# Tuning a minibinder against a DUF4258 protein

The target was a DUF4258 domain-containing protein from a Clostridiales bacterium, possibly represented here by a single domain.

Target sequence: MTLTNHAKQRMQQRIITLQDIYNCVKLGTSEPAKNGLTRYTYNDLYVIIDTKNNEIITTCFTNSYTSKIKKYAKNNCIGFYAAIKKLRSCYNAI

Starting binder, 94 residues: QSFADRMLKYLFIASEMKEAGVKNAEKAANIINKGFMEGGTERDLRRAFKKYMSPKELRELIEDLPKFKVKQSEEDKKDLLKFLKEVLKEKENN

A model of the two together, with the target as the first chain:
Amino acid sequence: MTLTNHAKQRMQQRIITLQDIYNCVKLGTSEPAKNGLTRYTYNDLYVIIDTKNNEIITTCFTNSYTSKIKKYAKNNCIGFYAAIKKLRSCYNAI
Amino acid sequence: QSFADRMLKYLFIASEMKEAGVKNAEKAANIINKGFMEGGTERDLRRAFKKYMSPKELRELIEDLPKFKVKQSEEDKKDLLKFLKEVLKEKENN
């Protein structure tokens, strides 16, 4: 399975890890998406996959989680990406 | 194929090993995620493994990886094994 450049940029900007991708693919609920693509949703995020070419096209937070990020950003007077960094700070645990 | 694609494949293998209870597999998966978030290059991943995994832990993982039957490609497993052996050599020479 491969990543588009768009998907890689989205992951780094939003602190979406390779583990998050694995969890979406393995544990996520699948449904049809536009253009013959498949959406896998797990918890707070989803991935869009071209299953024919085995390629991850994009990934993003759910609308519900996006709203939580925006609320956090507003309440703390910080930018959207700064709010993501605050809310996802534990991704570095080893 | 980019190195980020290889890291995704490595993460899938490490996650399968983690689910099977293979020693040090969870730590390896966490290191792969961290290397990706730090830039997603081969240098980033080598640096992460050198920093967070001891020679003993690397030897244990290298011993167990060939014995593990993967759902992924055996070629990808061989690539991961080669990568880990290279990291171990670099650590032992320093």

The site was largely helical, running from target Lys8 and Met11 to Leu18, Gln19 and Tyr22, and took in both ends of the chain, including Leu3 and Ile94. The binder met it mainly with its first two helices. All structures and binding outcomes below were computed, not measured. Each candidate carried replacements in the current lead, initially the starting binder, and was compared with it.

## 1. F12Y + S15Y + E16H

With F12Y + S15Y + E16H, predicted binding was far weaker. All three positions lay on binder helix 1, where Phe12 and Ser15 had rested against target Tyr22 and Glu16 had grazed it. The candidate could not be placed reliably, perhaps because three rings crowded that tyrosine.

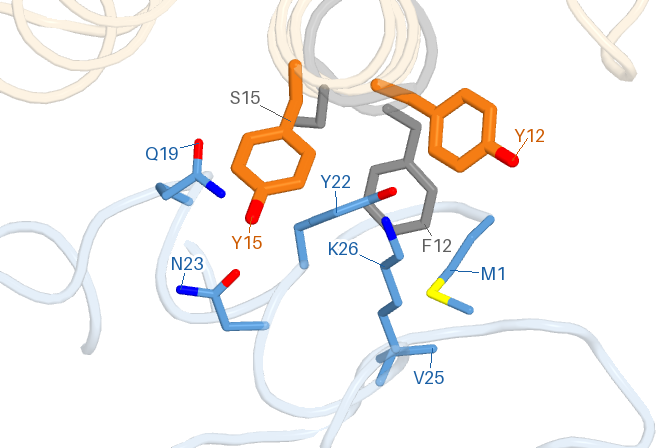
S15Y and F12Y near target Gln19, Tyr22 and Val25, with old side chains gray, new ones orange and target residues blue. These views use one predicted model apiece and draw its polar contacts as dashes; the discussion ignores those that don't recur across predictions.

## 2. S15M + K34Y + G39K

S15M + K34Y + G39K gave stronger predicted binding and became the current lead. On helix 1, Met15 kept the serine's contact with target Tyr22 and also reached target Gln19, plausibly because a long, flexible side chain covered more surface. On helix 2, Tyr34 lay against target Ile94 as the lysine had. In a binder loop, Gly39 had brushed target Gln12, whereas Lys39 found no lasting partner. The credit could not be divided among the three.

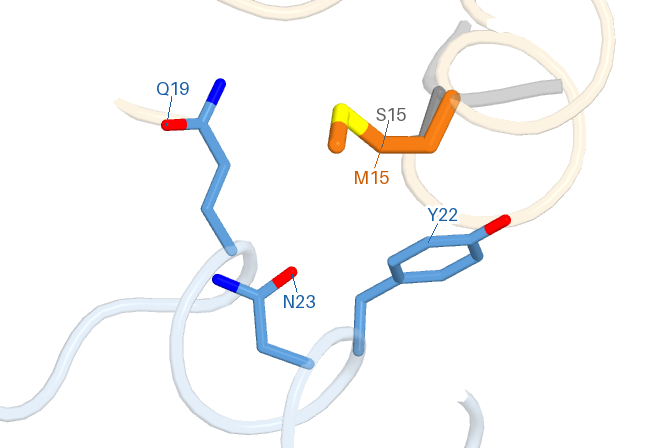
S15M beside target Gln19, Tyr22 and Asn23.

## 3. D5Q + F36Y + K71W

Predicted binding was much weaker for D5Q + F36Y + K71W. Binder Asp5, on helix 1, had hydrogen-bonded to the backbone of target Leu3, and binder Phe36, on helix 2, had nestled against target Leu3, Met11 and Leu18. Replacing the binder's loop residue Lys71 removed a like charge near target Lys26, but any benefit was hidden, since no dependable complex emerged.

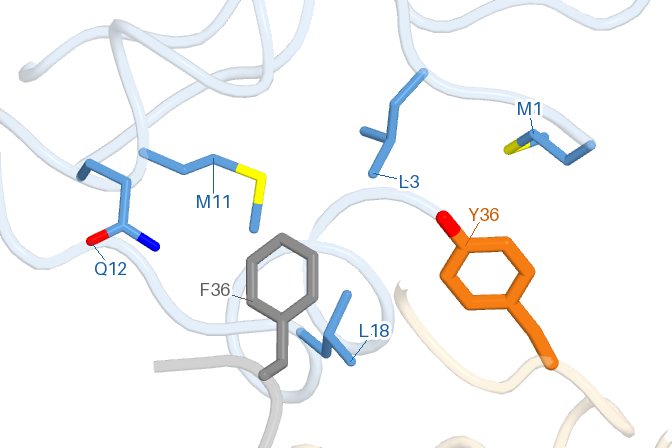
F36Y, laid onto the lead's pose, near target Leu3, Met11 and Leu18.

## 4. D5K + F12L + N30T

The D5K + F12L + N30T candidate was predicted to bind far more weakly. Its position on the target was uncertain. A lysine side chain cannot accept a hydrogen bond as binder Asp5 could, and leucine removed the ring that had met target Tyr22 and Val25. Threonine also displaced binder Asn30, a helix 2 residue hydrogen-bonded to target Gln19. Any of these could have mattered.

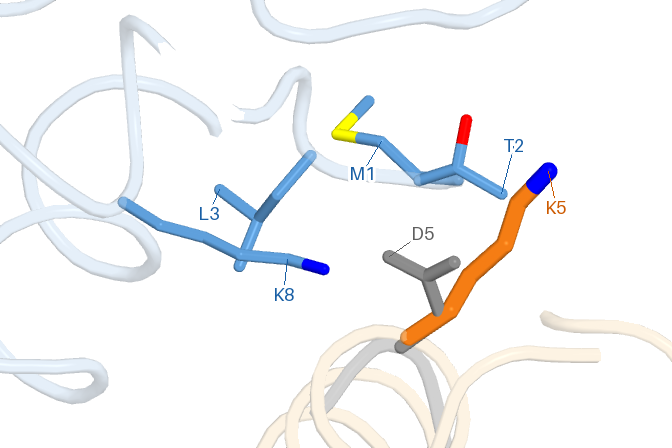
D5K, superposed on the lead's pose, near target Thr2, Leu3 and Lys8.

## 5. K9Q + F36Y + K50R

K9Q + F36Y + K50R left predicted binding about unchanged, and the current lead was kept. On helix 1, Gln9 turned a glancing contact with target Met1 into a hydrogen bond to its backbone. Binder Tyr36 held target Met11 and Leu18 but lost Leu3, while position 50, on helix 3, had no steady partner before or after. Tyrosine was therefore tolerable at 36 here, which cast suspicion on the other replacements in candidate 3.

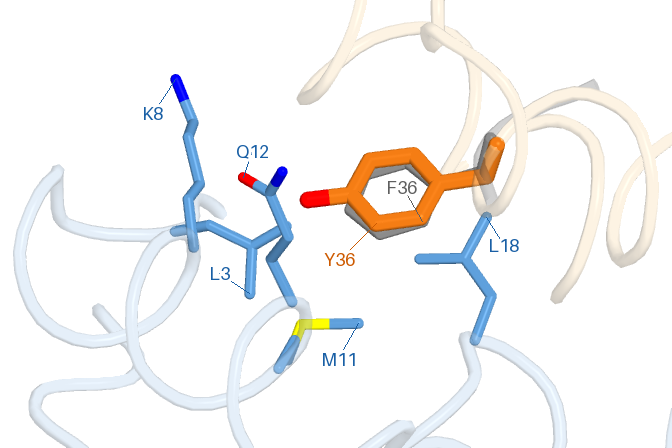
F36Y among target Leu3, Met11 and Leu18.

## 6. D5E + E16Q

For D5E + E16Q, predicted binding was sharply weaker. Binder Glu5 still touched target Thr2 but lost the hydrogen bond to the target Leu3 backbone, and Gln16 skimmed target Tyr22 as the glutamate had. Binder Leu8, Leu11 and Phe12 each shed a contact as well. Since position 5 kept its charge, the extra methylene may have misplaced the carboxylate.

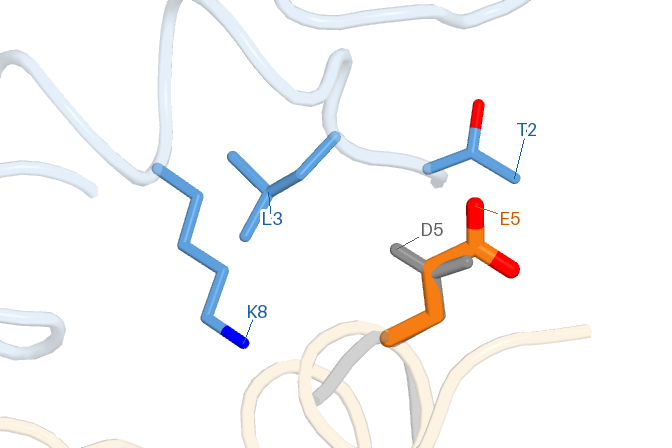
D5E beside target Thr2, Leu3 and Lys8.

## 7. D5E + E19K

D5E + E19K made predicted binding far weaker. Binder Glu5 again missed the backbone bond. Further along helix 1, Glu19 had leaned on and hydrogen-bonded to target Tyr22, whereas Lys19 made no persistent contact. The binder shifted, its Ser2 parting from target Lys8 and its Leu8 from target Thr2 and Leu3. The helix seemed to have lost a polar anchor at each end of its contact face.

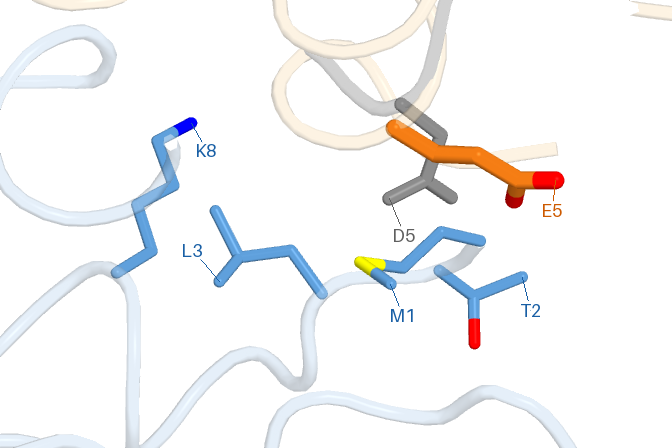
D5E near target Met1, Thr2 and Leu3.

## 8. M15I + I32L + F36L

Much weaker binding was predicted for M15I + I32L + F36L. The candidate had no trustworthy placement. Branched isoleucine may have lacked the reach of binder Met15 toward target Gln19 and Tyr22, and leucine may have underfilled the nonpolar patch occupied by binder Phe36. Binder Ile32, on helix 2, had only grazed target Leu18.

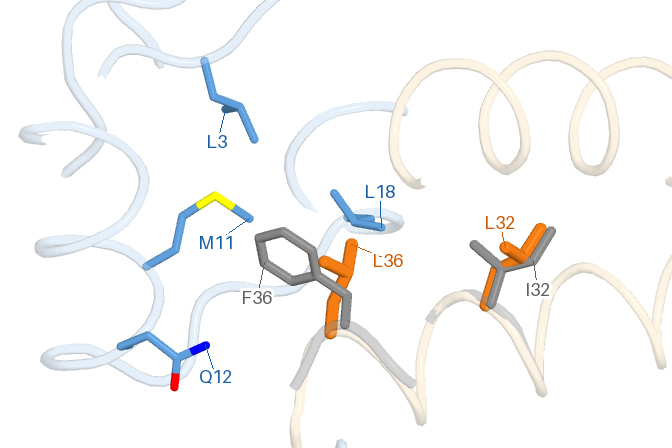
F36L and I32L, laid onto the lead's pose, near target Leu3, Met11 and Leu18.

## 9. F12M + N33M + Y34M

With F12M + N33M + Y34M, predicted binding became far weaker. Binder Asn33, on helix 2, had hydrogen-bonded to the backbone of target Leu18 and Gln19, a role methionine is poorly equipped to fill. The binder rings facing target Tyr22 and Ile94 were removed too, and the complex could not be modelled with confidence.

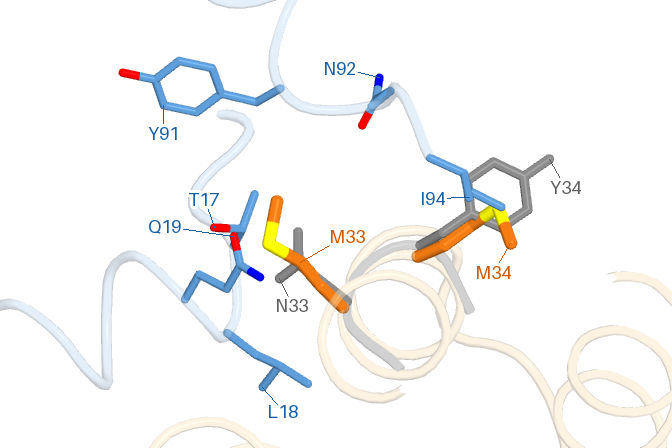
N33M and Y34M, superposed on the lead's pose, near target Leu18, Gln19 and Ile94.

## 10. F12M + Y34A

F12M + Y34A was predicted to bind more weakly. Binder Met12 retained target Tyr22 but lost Val25, and Ala34 gave up target Ile94, merely brushing target Asn92. Both replacements appeared to reduce nonpolar coverage. The setback was milder than in candidate 9, hinting that Asn33 mattered there, although position 34 also differed.

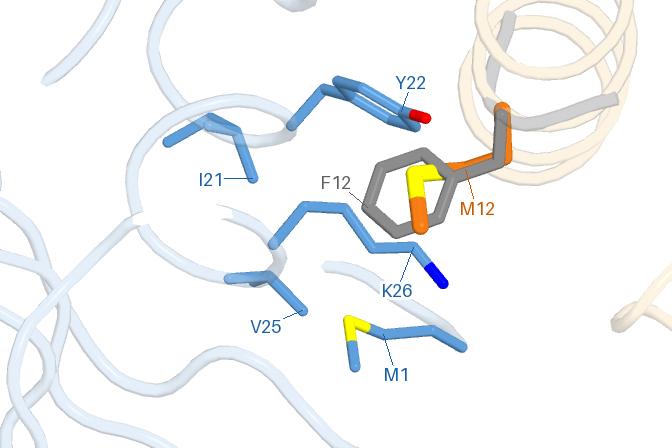
F12M near target Ile21, Tyr22 and Val25.

## 11. Y34H + F36V

Predicted binding was far weaker with Y34H + F36V. No reliable arrangement was found. Valine was probably too short to span target Leu3, Met11 and Leu18 as binder Phe36 had, while histidine offered target Ile94 a smaller, more polar ring.

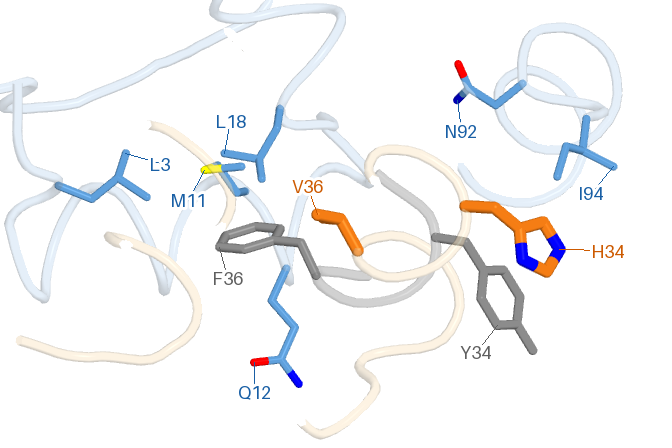
F36V and Y34H with target Leu3, Met11, Leu18 and Ile94.

## 12. L11W + E19S + M37R

L11W + E19S + M37R led to much weaker predicted binding. Binder Leu11, on helix 1, had fitted against target Leu18, Gln19 and Tyr22, where tryptophan may have been too bulky. Serine shortened the binder's hydrogen-bonding partner for target Tyr22, and arginine put a charge where binder Met37, on helix 2, had met target Ile15 and Thr17. With the pose unresolved, these effects could not be separated.

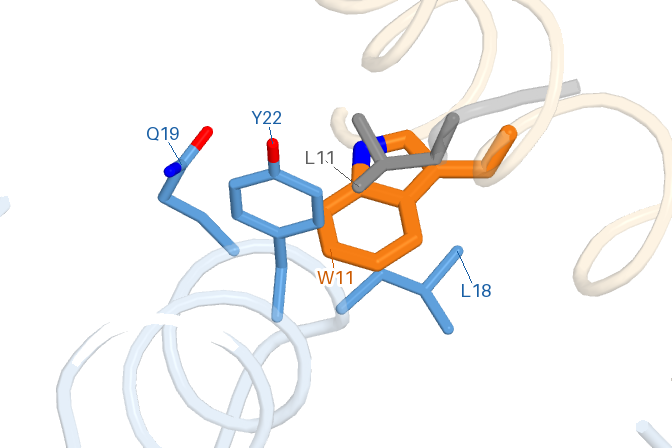
L11W beside target Leu18, Gln19 and Tyr22.

## 13. M7D + L8F + E16R

For M7D + L8F + E16R, binding was predicted to be far weaker. On helix 1, Phe8 reached target Ile21 and Ile56 but abandoned Met1 and Thr2, which the leucine had touched. Binder Asp7 grazed target Leu18 as methionine had, now with a charge, and Arg16 sat near the like charge of target Lys26. Binder Ser2 also lost its hydrogen bond to target Lys8. The new nonpolar contacts apparently did not offset these costs.

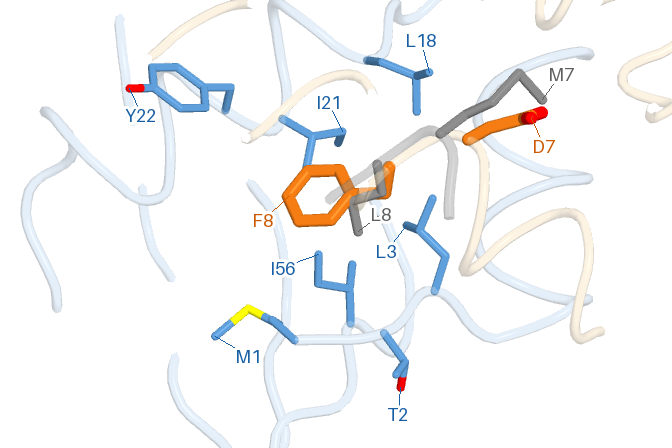
L8F and M7D near target Leu3, Leu18, Ile21 and Ile56.

## 14. A4E + L11V

Predicted binding was stronger with A4E + L11V, which became the current lead. Near the start of helix 1, Glu4 kept the alanine's contact with target Lys8 and added a salt bridge. The smaller Val11 held target Leu18 and Gln19 while releasing Tyr22. Elsewhere, binder Leu8 regained target Ile21, the backbone of binder Ala29 hydrogen-bonded to target Gln19, and binder Asn33 traded its bond with the target Gln19 backbone for one with target Asn92. Charge pairing and a closer fit were both plausible causes, and neither replacement was tested alone.

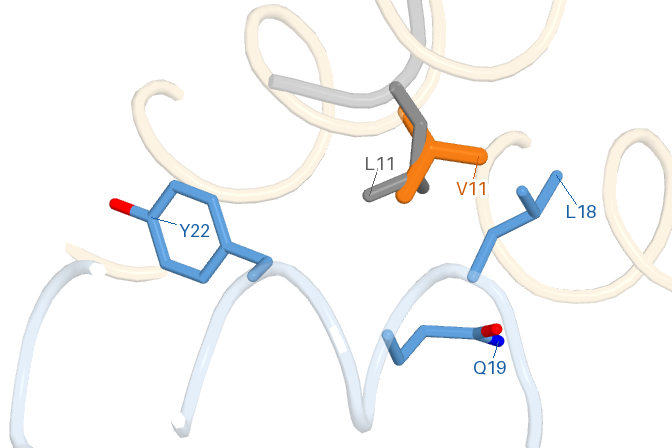
L11V beside target Leu18, Gln19 and Tyr22.

## 15. E16W + N30P

The E16W + N30P candidate had far weaker predicted binding. It lacked a credible pose. Proline removed the hydrogen bond from binder Asn30 to target Gln19 and may have distorted helix 2, while tryptophan added bulk where binder Glu16 now rested on target Tyr22.

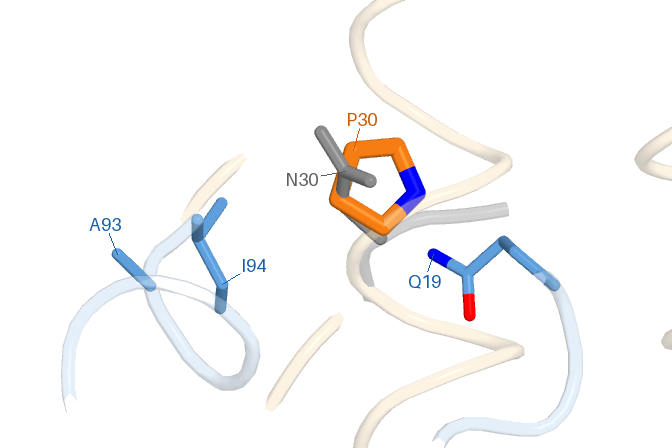
N30P, laid onto the lead's pose, near target Gln19, Ala93 and Ile94.

## 16. F12I + N30L

F12I + N30L resulted in much weaker predicted binding. Binder Phe12 had covered target Ile21, Tyr22 and Val25, but isoleucine reached only Tyr22. Binder Leu30 could not hydrogen-bond to target Gln19 and only skimmed it and Ile94. Binder Leu8 also slipped from target Leu3 and Ile21. A new salt bridge between binder Glu19 and target Lys26, among other gains, did not seem to compensate.

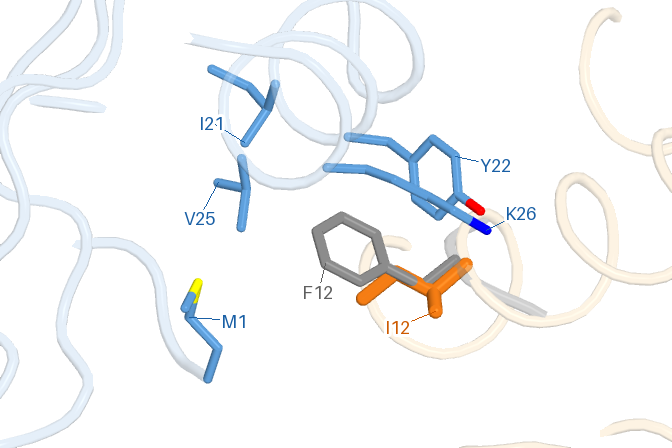
F12I near target Ile21, Tyr22 and Val25.

## 17. L8I + F36W

Far weaker binding was predicted for L8I + F36W. Binder Ile8 kept target Met1, Leu3 and Leu18 but lost Ile21. Binder Trp36 retained the phenylalanine's partners and added target Lys8, while binder Val11, Asn33 and Met37 lost contacts with target Gln19, Asn92 and Gln12, respectively. Altered shapes may have unsettled the fit, though the contacts did not clearly explain so large a drop.

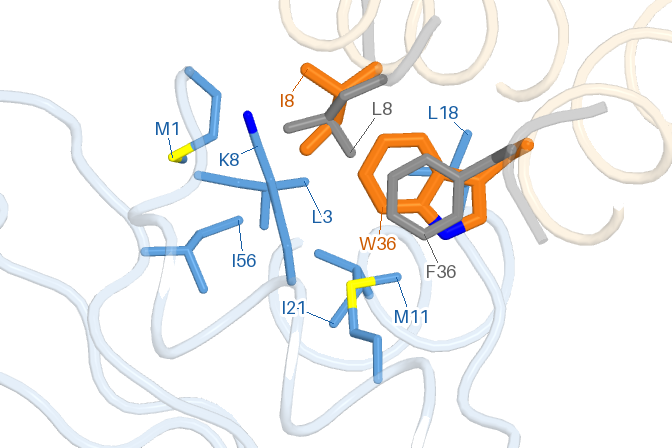
L8I and F36W among target Leu3, Lys8, Met11, Leu18 and Ile21.

## 18. M7A + F36Y

With M7A + F36Y, predicted binding was far weaker. The candidate could not be positioned reliably. Binder Met7 had only brushed target Leu18, and Tyr36 had been tolerated in candidate 5, so the contacts offered little explanation. Met7 may have supported the binder's fold, or tyrosine may have depended on its surroundings.

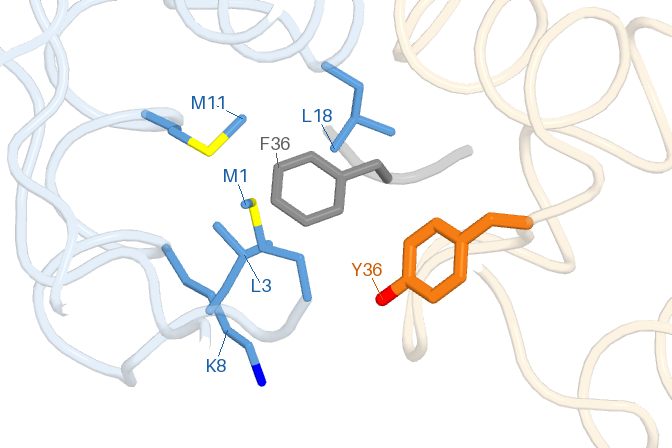
F36Y, superposed on the lead's pose, near target Leu3, Met11 and Leu18.

## 19. E4S + E16F + N30D

E4S + E16F + N30D was predicted to bind much more weakly. Serine could not keep binder Glu4's salt bridge to target Lys8, phenylalanine put a ring beside target Tyr22, and aspartate removed the amide of binder Asn30 that had bonded to target Gln19. No convincing complex emerged to distinguish these effects.

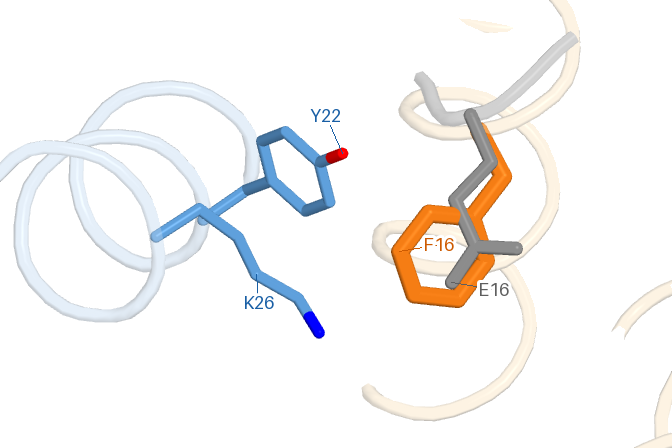
E16F, laid onto the lead's pose, near target Tyr22 and Lys26.

## The resulting design and the target's preferences

Candidate 14 was the best overall, carrying A4E + L11V + S15M + K34Y + G39K. Its predicted binding was far stronger than the starting binder's, and its interface was modelled with confidence.

Final sequence: QSFEDRMLKYVFIAMEMKEAGVKNAEKAANIINYGFMEKGTERDLRRAFKKYMSPKELRELIEDLPKFKVKQSEEDKKDLLKFLKEVLKEKENN

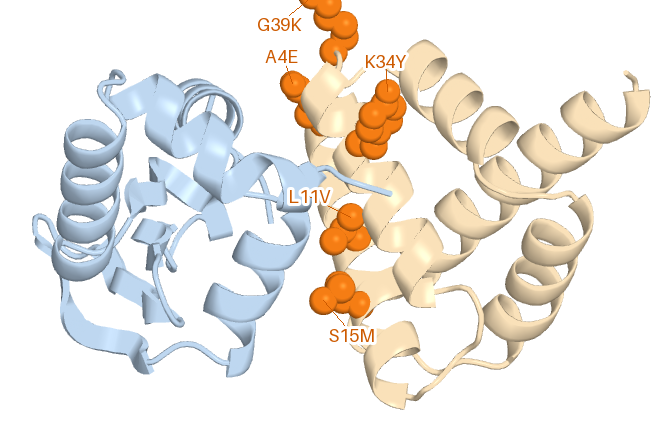
The final complex, with the target pale blue, the binder pale orange and side chains that differ from the start as orange spheres.

Because replacements always came in groups, preferences at single positions remained inferences. The predictions favored a closely fitted nonpolar centre: binder Leu8 against target Leu3, Leu18 and Ile21, compact Val11 on target Leu18, the Phe12 ring across target Ile21, Tyr22 and Val25, and flexible Met15 along target Gln19 and Tyr22. On helix 2 they favored Phe36 against target Leu3, Met11 and Leu18, with tyrosine tolerated only once, and a large side chain such as Tyr34 on target Ile94.

Around that centre, they favored precisely placed polar groups: binder Glu4 opposite target Lys8, short Asp5 at the target Leu3 backbone, Glu19 at target Tyr22, Asn30 at target Gln19, and Asn33 at the target Leu18 backbone and Asn92.

The predictions disfavored candidates that replaced Asp5, even with glutamate, or gave up Asn30, Asn33 or Glu19. The same held for those with an aliphatic residue at binder position 12 or 36, tryptophan at 11 or 36, or a ring or positive charge at 16, near target Tyr22 and Lys26.